Student: The target is a putative peptidase from an unclassified Caudoviricetes virus, possibly a single domain of it: MIPVVGPVVQNPSIRHPAVDIACIPGSEVRAMANGHGTFHWDHDMGWVFTQGNISISHLDHKGVDRFYTVGEVISACGSTGRLSAGPHVHIEGPPEVLSRF

The starting binder is a nanobody: QVQLQESGGGLVQAGGSLRLSCAASGTDFRINVFGWYRQAPGKEREFVAAIDYNGRTGYADSVKGRFTISRDNAKNTVYLQMNSLKPEDTAVYYCAVVDSSGGRGYYDVYWGQGTQVTVSS

The predicted pose of the binder on its target:
Amino acid sequence: MIPVVGPVVQNPSIRHPAVDIACIPGSEVRAMANGHGTFHWDHDMGWVFTQGNISISHLDHKGVDRFYTVGEVISACGSTGRLSAGPHVHIEGPPEVLSRF
Amino acid sequence: QVQLQESGGGLVQAGGSLRLSCAASGTDFRINVFGWYRQAPGKEREFVAAIDYNGRTGYADSVKGRFTISRDNAKNTVYLQMNSLKPEDTAVYYCAVVDSSGGRGYYDVYWGQGTQVTVSS
């Protein structure tokens, strides 16, 4: 499941064990798996959604902590946090999740 | 320099259709994402639709099933087909692009000047 519309602009590497996807501010970001999801604020990463071993960062706003099914809207594309220099999402997860891109 | 030019706005009766166009230059069409936004008087600009270079699309709930975003990469143009228009769709419509060609970690947003859509009852 691709969580947001936009191109992958950075692939996983030793220095960047994540996928970055550029996106249109305000466009919907969706859950990549089934399970309980929570939101927290991080100074560097902004609004972060965590669901199991998957995290999606730089979100526009805090969503609701609850159970999500894959494809459900969790939040929107944003640019929150000190490390974001423009609208994108940063996705961390296990190799089988990051290989989907 | 990235430039976006919208066209196709106008006055239409409720239930009618319009097709907006956004001609783009100065951006790499293969590594960007385009979107449409709208802004009604006295309201915040809101997301309408997005499309990436692979043709994946996303829509705001208020327009799903009525609006279709598409792109013609050969013409560097993005379209918004608006069907079953309602008075609530009345707004200035803006094309936008998020351009990542400026380097790692830098994602710039560029906007068009807007095109007016007015839907009369």
């Amino acid at each position: 499941m691709i969580p947001v519309v936009g191109p992958v602009v950075q692939n996983p590497s030793i220095r960047h064990p994540a996928v970055d996807i550029a996106c249109i501010p305000g466009s919907e970001v969706r859950a990549m798996a089934n399970g309980h999801g929570t939101f927290h604020w991080d100074h560097d990463m902004g609004w972060v959604f965590t669901q199991g071993n998957i995290s999606i960062s730089h979100l526009d706003h805090k969503g609701v902590d609850r159970f999500y099914t894959v494809g459900e809207v969790i939040s929107a594309c944003g640019s929150t946090g000190r490390l974001s220099a423009g609208p994108h999402v940063h996705i961390e997860g296990p190799p089988e999740v990051l290989s989907r891109f | 320099q990235v430039q976006l030019q919208e066209s196709g706005g106008g006055l239409v009766q409720a239930g009618g259709s319009l097709r907006l166009s956004c001609a783009a230059s100065g951006t790499d069409f293969r590594i960007n994402v385009f979107g449409w936004y709208r802004q009604a008087p006295g309201k915040e600009r809101e997301f309408v639709a997005a499309i990436d270079y692979n043709g994946r699309t996303g829509y705001a709930d208020s327009v799903k099933g009525r609006f279709t975003i598409s792109r013609d990469n050969a013409k560097n143009t993005v379209y918004l087909q608006m069907n079953s228009l309602k008075p609530e769709d009345t707004a200035v419509y803006y094309c936008a692009v998020v351009d990542s060609s400026g380097g790692r970690g830098y994602y710039d947003v560029y906007w068009g000047q807007g095109t007016q859509v007015t839907v009369s009852s």

Where do they meet?

Tutor: Mostly along target loops: V5 to Q10, C23 to P25, and A85 to P87. The binder's V33, Y37, F47, A50 and V98 gather around target I24, while Y107, in the binder's CDR3 loop, lies against target V9, A22 and G86 to H88. Numbering runs sequentially along each chain, without an antibody scheme. All structures and binding outcomes here are computed, not measured.

Student: In the first trial, does V98A weaken or strengthen binding?

Tutor: It greatly weakens predicted binding. V98, in CDR3, rests against target C23, I24 and P87, and with alanine there is no reliable pose. Removing two methyl groups probably leaves this nonpolar patch underfilled. The starting design remains the parent, the best design so far, on which the next swap is made.

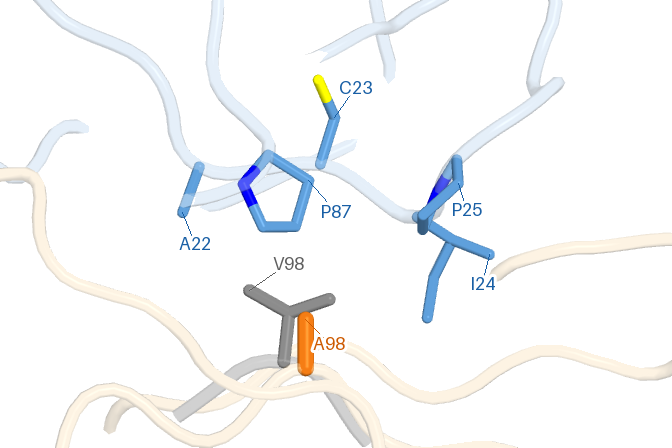
V98A beside target C23, I24 and P87, with the old side chain gray, the new one orange and target residues blue. Each close-up shows one of several predicted models, with close polar atoms joined by dashes; the description keeps to bonds found in a majority of the models.

Student: Describe how A96G binds compared with the parent.

Tutor: It is predicted to bind far more weakly. At the base of CDR3, alanine and glycine both only graze target I24, though binder Y107 loses its backbone hydrogen bond to target A85. The local contacts don't explain the drop; glycine may loosen the loop's footing.

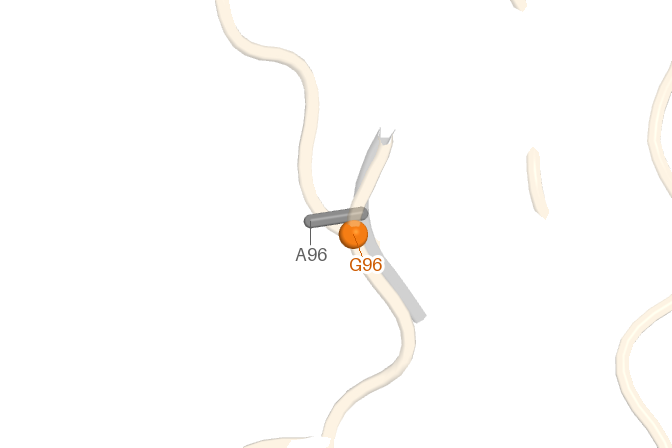
A96G, with no target residue near enough to be drawn.

Student: Tell me whether D52Y+Y106K gains or loses affinity.

Tutor: It loses much of its predicted affinity. In CDR2, D52 touches target V5 and G6 and hydrogen-bonds to the G6 backbone. Tyrosine lies against G6 and P7 without that bond, and binder R56 loses its own bond to G6. In CDR3, lysine only brushes target A85, where Y106 rested, and binder Y107's bond to A85 goes too. The lost hydrogen bonds may matter, but neither swap can be blamed alone.

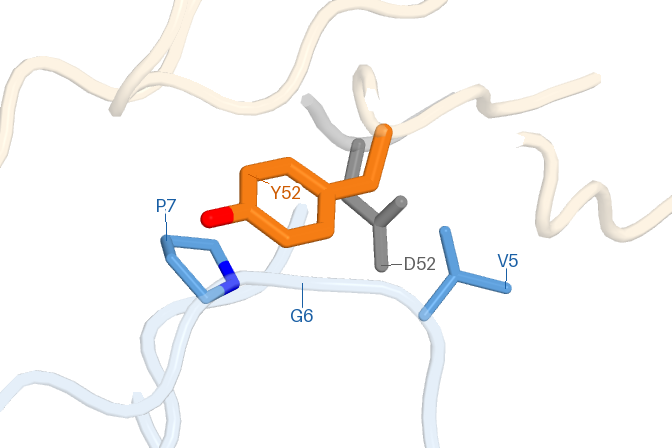
D52Y beside target V5, G6 and P7.

Student: Does V109L weaken or strengthen binding?

Tutor: It strengthens predicted binding and becomes the parent. This CDR3 valine touches target P87, whereas the longer leucine settles against target P25. Binder Y107 also gains a hydrogen bond to target D20. A proline ring offers a nonpolar face, which leucine plausibly has the reach to cover.

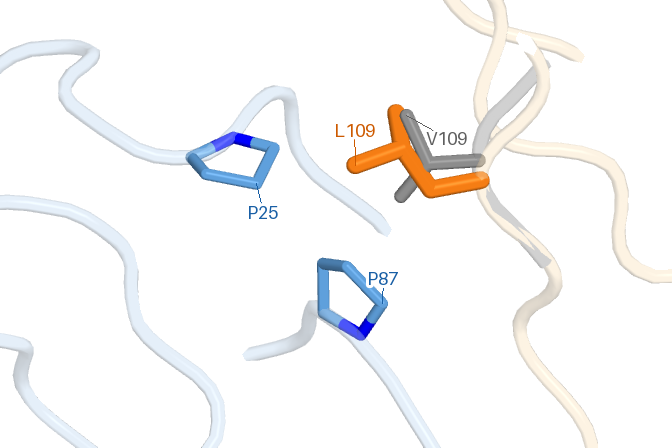
V109L with target P25 and P87.

Student: How does V98M bind compared with this parent?

Tutor: Far more weakly, by prediction. Methionine keeps valine's contacts with target I24 and P87 and adds P25. Elsewhere, binder D61 gains a hydrogen bond to target E28 and binder Y107 meets target A22, but binder V33 loses target V5, G6 and C23. The longer chain may push its neighbor away. Since alanine also fares badly, position 98 seems to need valine's size and shape.

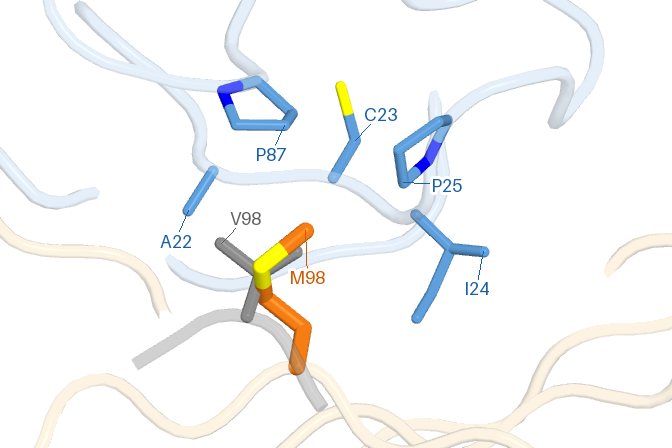
V98M among target I24, P25 and P87.

Student: Does Y59D gain or lose affinity?

Tutor: Neither; predicted affinity is about unchanged, and the parent stays. Either residue at this CDR2 position hardly reaches target E28. The salt bridge from binder K64 to E28 disappears, as does the bond from binder Y107 to target D20, suggesting that neither is essential.

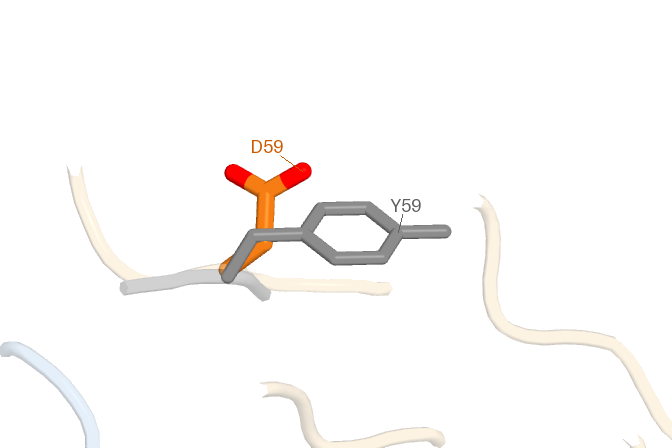
Y59D, with no target residue close enough to appear.

Student: Does Y106D+L109Y weaken or strengthen binding?

Tutor: It sharply weakens modelled binding. In the parent, Y106 only skims target A85 and L109 covers target P25; the variant has no dependable pose. Tyrosine may be too bulky at 109, or the new charge may disturb CDR3, but this trial cannot separate them.

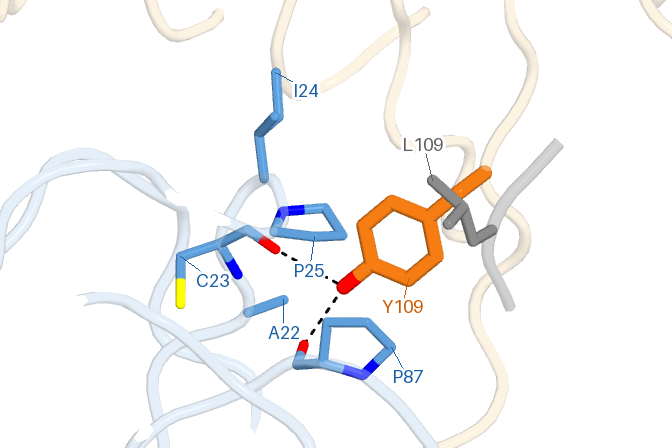
L109Y near target I24, P25 and P87.

Student: Describe how S100H binds relative to the parent.

Tutor: It is expected to bind much as the parent does, and isn't kept. In CDR3, serine scarcely meets target V9, while histidine lies against both P7 and V9. Binder Y107 picks up target A22 but loses its hydrogen bonds to D20 and A85. Gains and losses may cancel, or those bonds may count for little.

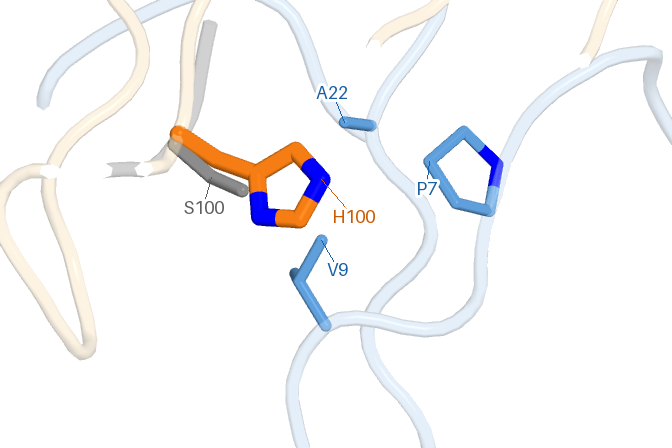
S100H with target P7, V9 and A22.

Student: Tell me whether G35N+Y107S gains or loses affinity.

Tutor: It loses predicted affinity heavily, with no trustworthy pose. Y107 spreads over target V9, G86, P87 and H88 and bonds to D20 and A85, a span serine cannot cover. G35, in CDR1, sits at the edge of target I24, where asparagine might crowd the interface. Either swap could be responsible.

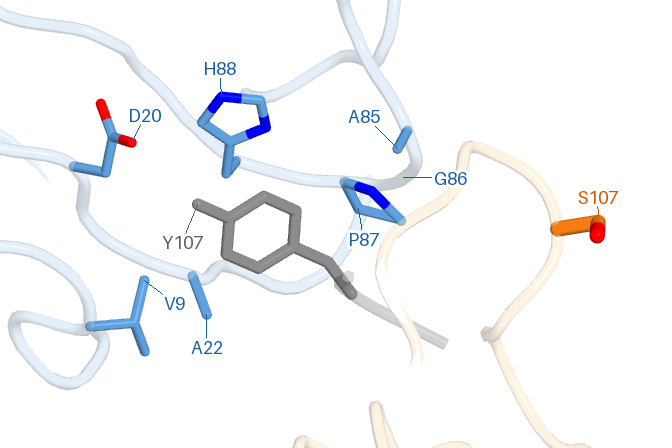
Y107S, laid onto the parent's pose, with target V9, D20 and A85 to H88.

Student: Does V33F weaken or strengthen binding?

Tutor: It weakens computed binding severely. This CDR1 valine nestles among target V5, G6, P7, C23 and I24, and the phenylalanine variant cannot be placed with confidence. The space between those two target stretches is probably too tight for an aromatic ring.

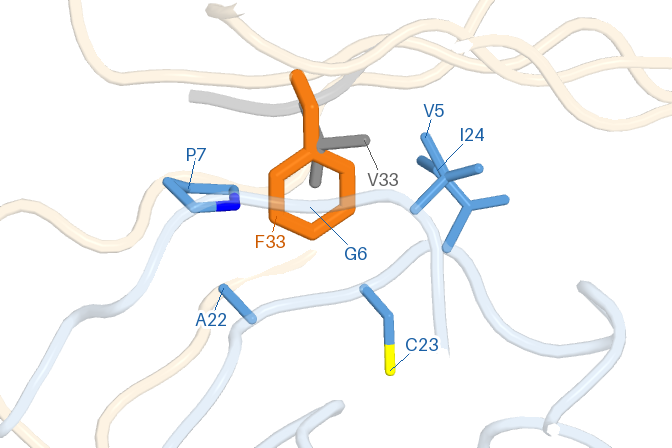
V33F, laid onto the parent's pose, among target V5 to P7 and A22 to I24.

Student: How does Y53P bind compared with the parent?

Tutor: It is predicted to bind more tightly, and joins V109L in the parent. Both tyrosine and proline at this CDR2 position rest on target P7, and binder V33 loses its contact with target V5, so contacts don't explain the gain. Proline restricts the backbone and may hold the loop in a suitable shape.

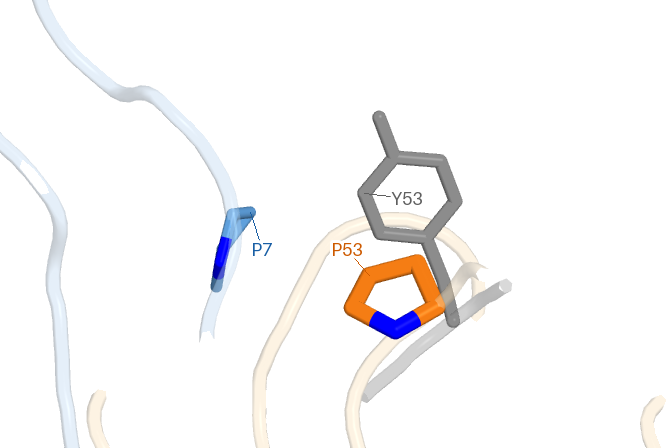
Y53P beside target P7.

Student: Does V33P+S100V gain or lose affinity?

Tutor: It gains predicted affinity, and both swaps are carried forward. P33 keeps target P7 and I24 while giving up G6 and C23. V100 sits against target V9, which serine only grazed. Binder R56 shifts from target I2 to V5, and binder Y107 leaves target P87. A nonpolar partner for V9 and a stiffer CDR1 are both plausible benefits, but neither is isolated.

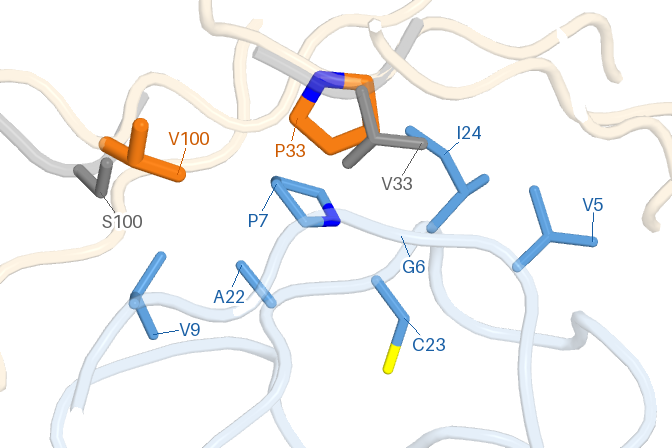
V33P+S100V with target P7, V9, C23 and I24.

Student: Does G105R weaken or strengthen binding?

Tutor: Neither; predicted binding is about steady, so glycine stays. Both residues make only glancing contact with target A85. This part of CDR3 probably has room for arginine to point into solvent.

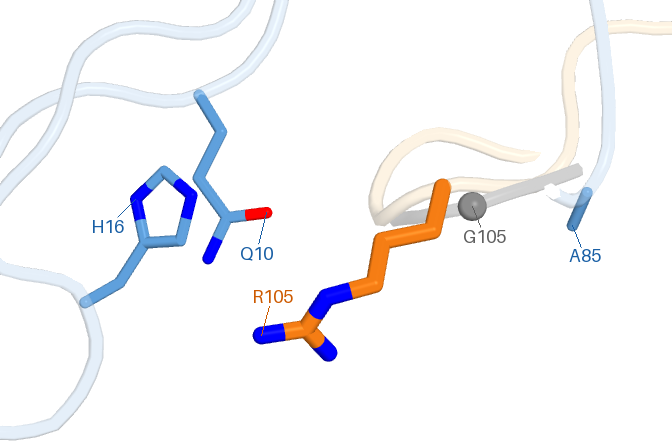
G105R near target Q10, H16 and A85.

Student: Describe how R56L binds compared with the parent.

Tutor: About the same in the prediction, so the parent stands. In CDR2, arginine touches target V5 and hydrogen-bonds to the G6 backbone. Leucine gives up that bond and lies against target I2 and V5, so extra nonpolar contact may make up for the polar loss.

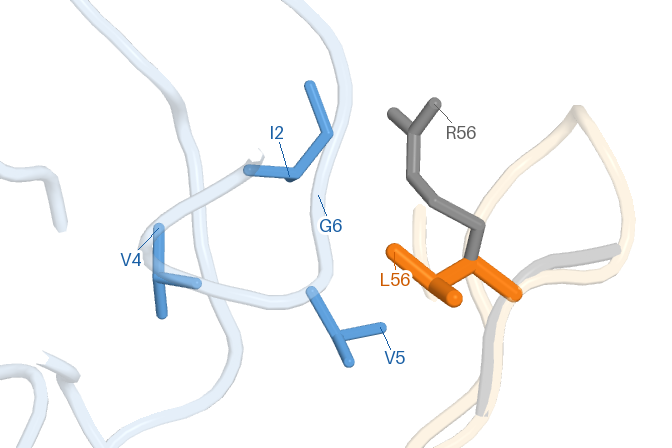
R56L beside target I2, V4, V5 and G6.

Student: Tell me whether L109P gains or loses affinity.

Tutor: It loses predicted affinity. Proline touches target P87 instead of P25, and binder R56 comes away from target V5. Valine here also touched P87 and did less well than leucine, which supports the idea that reaching P25 helps.

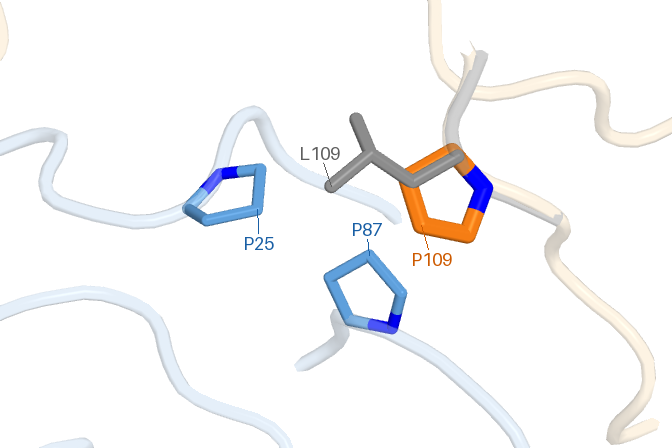
L109P with target P25 and P87.

Student: Does R104S weaken or strengthen binding?

Tutor: Neither; modelled binding is roughly level, and the swap isn't kept. This CDR3 arginine leans on target Q10, which the short serine hardly reaches. That contact seems to contribute little.

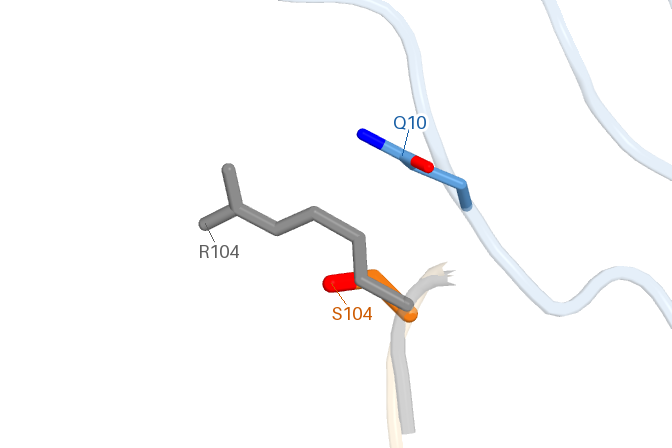
R104S beside target Q10.

Student: How does P53Y bind compared with the parent?

Tutor: It is predicted to bind more weakly. Proline rests on target P7, while the restored tyrosine now finds no consistent target contact. Proline is thus favored both before and after V33P+S100V, perhaps because of the loop shape it supports.

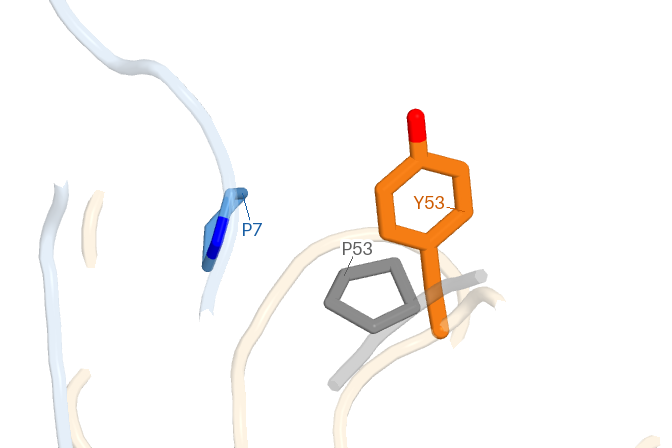
P53Y beside target P7.

Student: Which design is best overall?

Tutor: The one carrying V33P+Y53P+S100V+V109L, which has a confidently modelled interface and is predicted to bind far better than the start: QVQLQESGGGLVQAGGSLRLSCAASGTDFRINPFGWYRQAPGKEREFVAAIDPNGRTGYADSVKGRFTISRDNAKNTVYLQMNSLKPEDTAVYYCAVVDVSGGRGYYDLYWGQGTQVTVSS

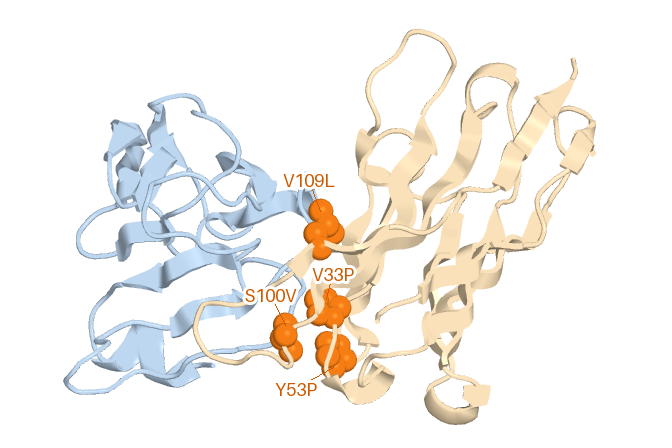
The whole final complex, with the target pale blue, the binder pale orange and the side chains that differ from the start as orange spheres.

Student: So what does this target want from a binder?

Tutor: The predictions favor closely fitted nonpolar side chains against target P7, V9, I24, P25 and P87. On the binder, that means valine at 98, leucine at 109, proline at 53, and proline at 33 together with valine at 100.

Binder Y37, F47 and A50 also surround target I24, though no trial tests them. Binder D52 bonds to the target's G6 backbone, and binder Y107 covers target V9, G86 and H88. Both look worth keeping, although each is changed only alongside another swap. Binder positions 56, 59, 104 and 105 tolerate the swaps tried, without benefit.

The predictions argue against shrinking or lengthening binder V98, an aromatic ring at 33, glycine at 96 and proline at 109. Around target I24, they favor fit over added bulk.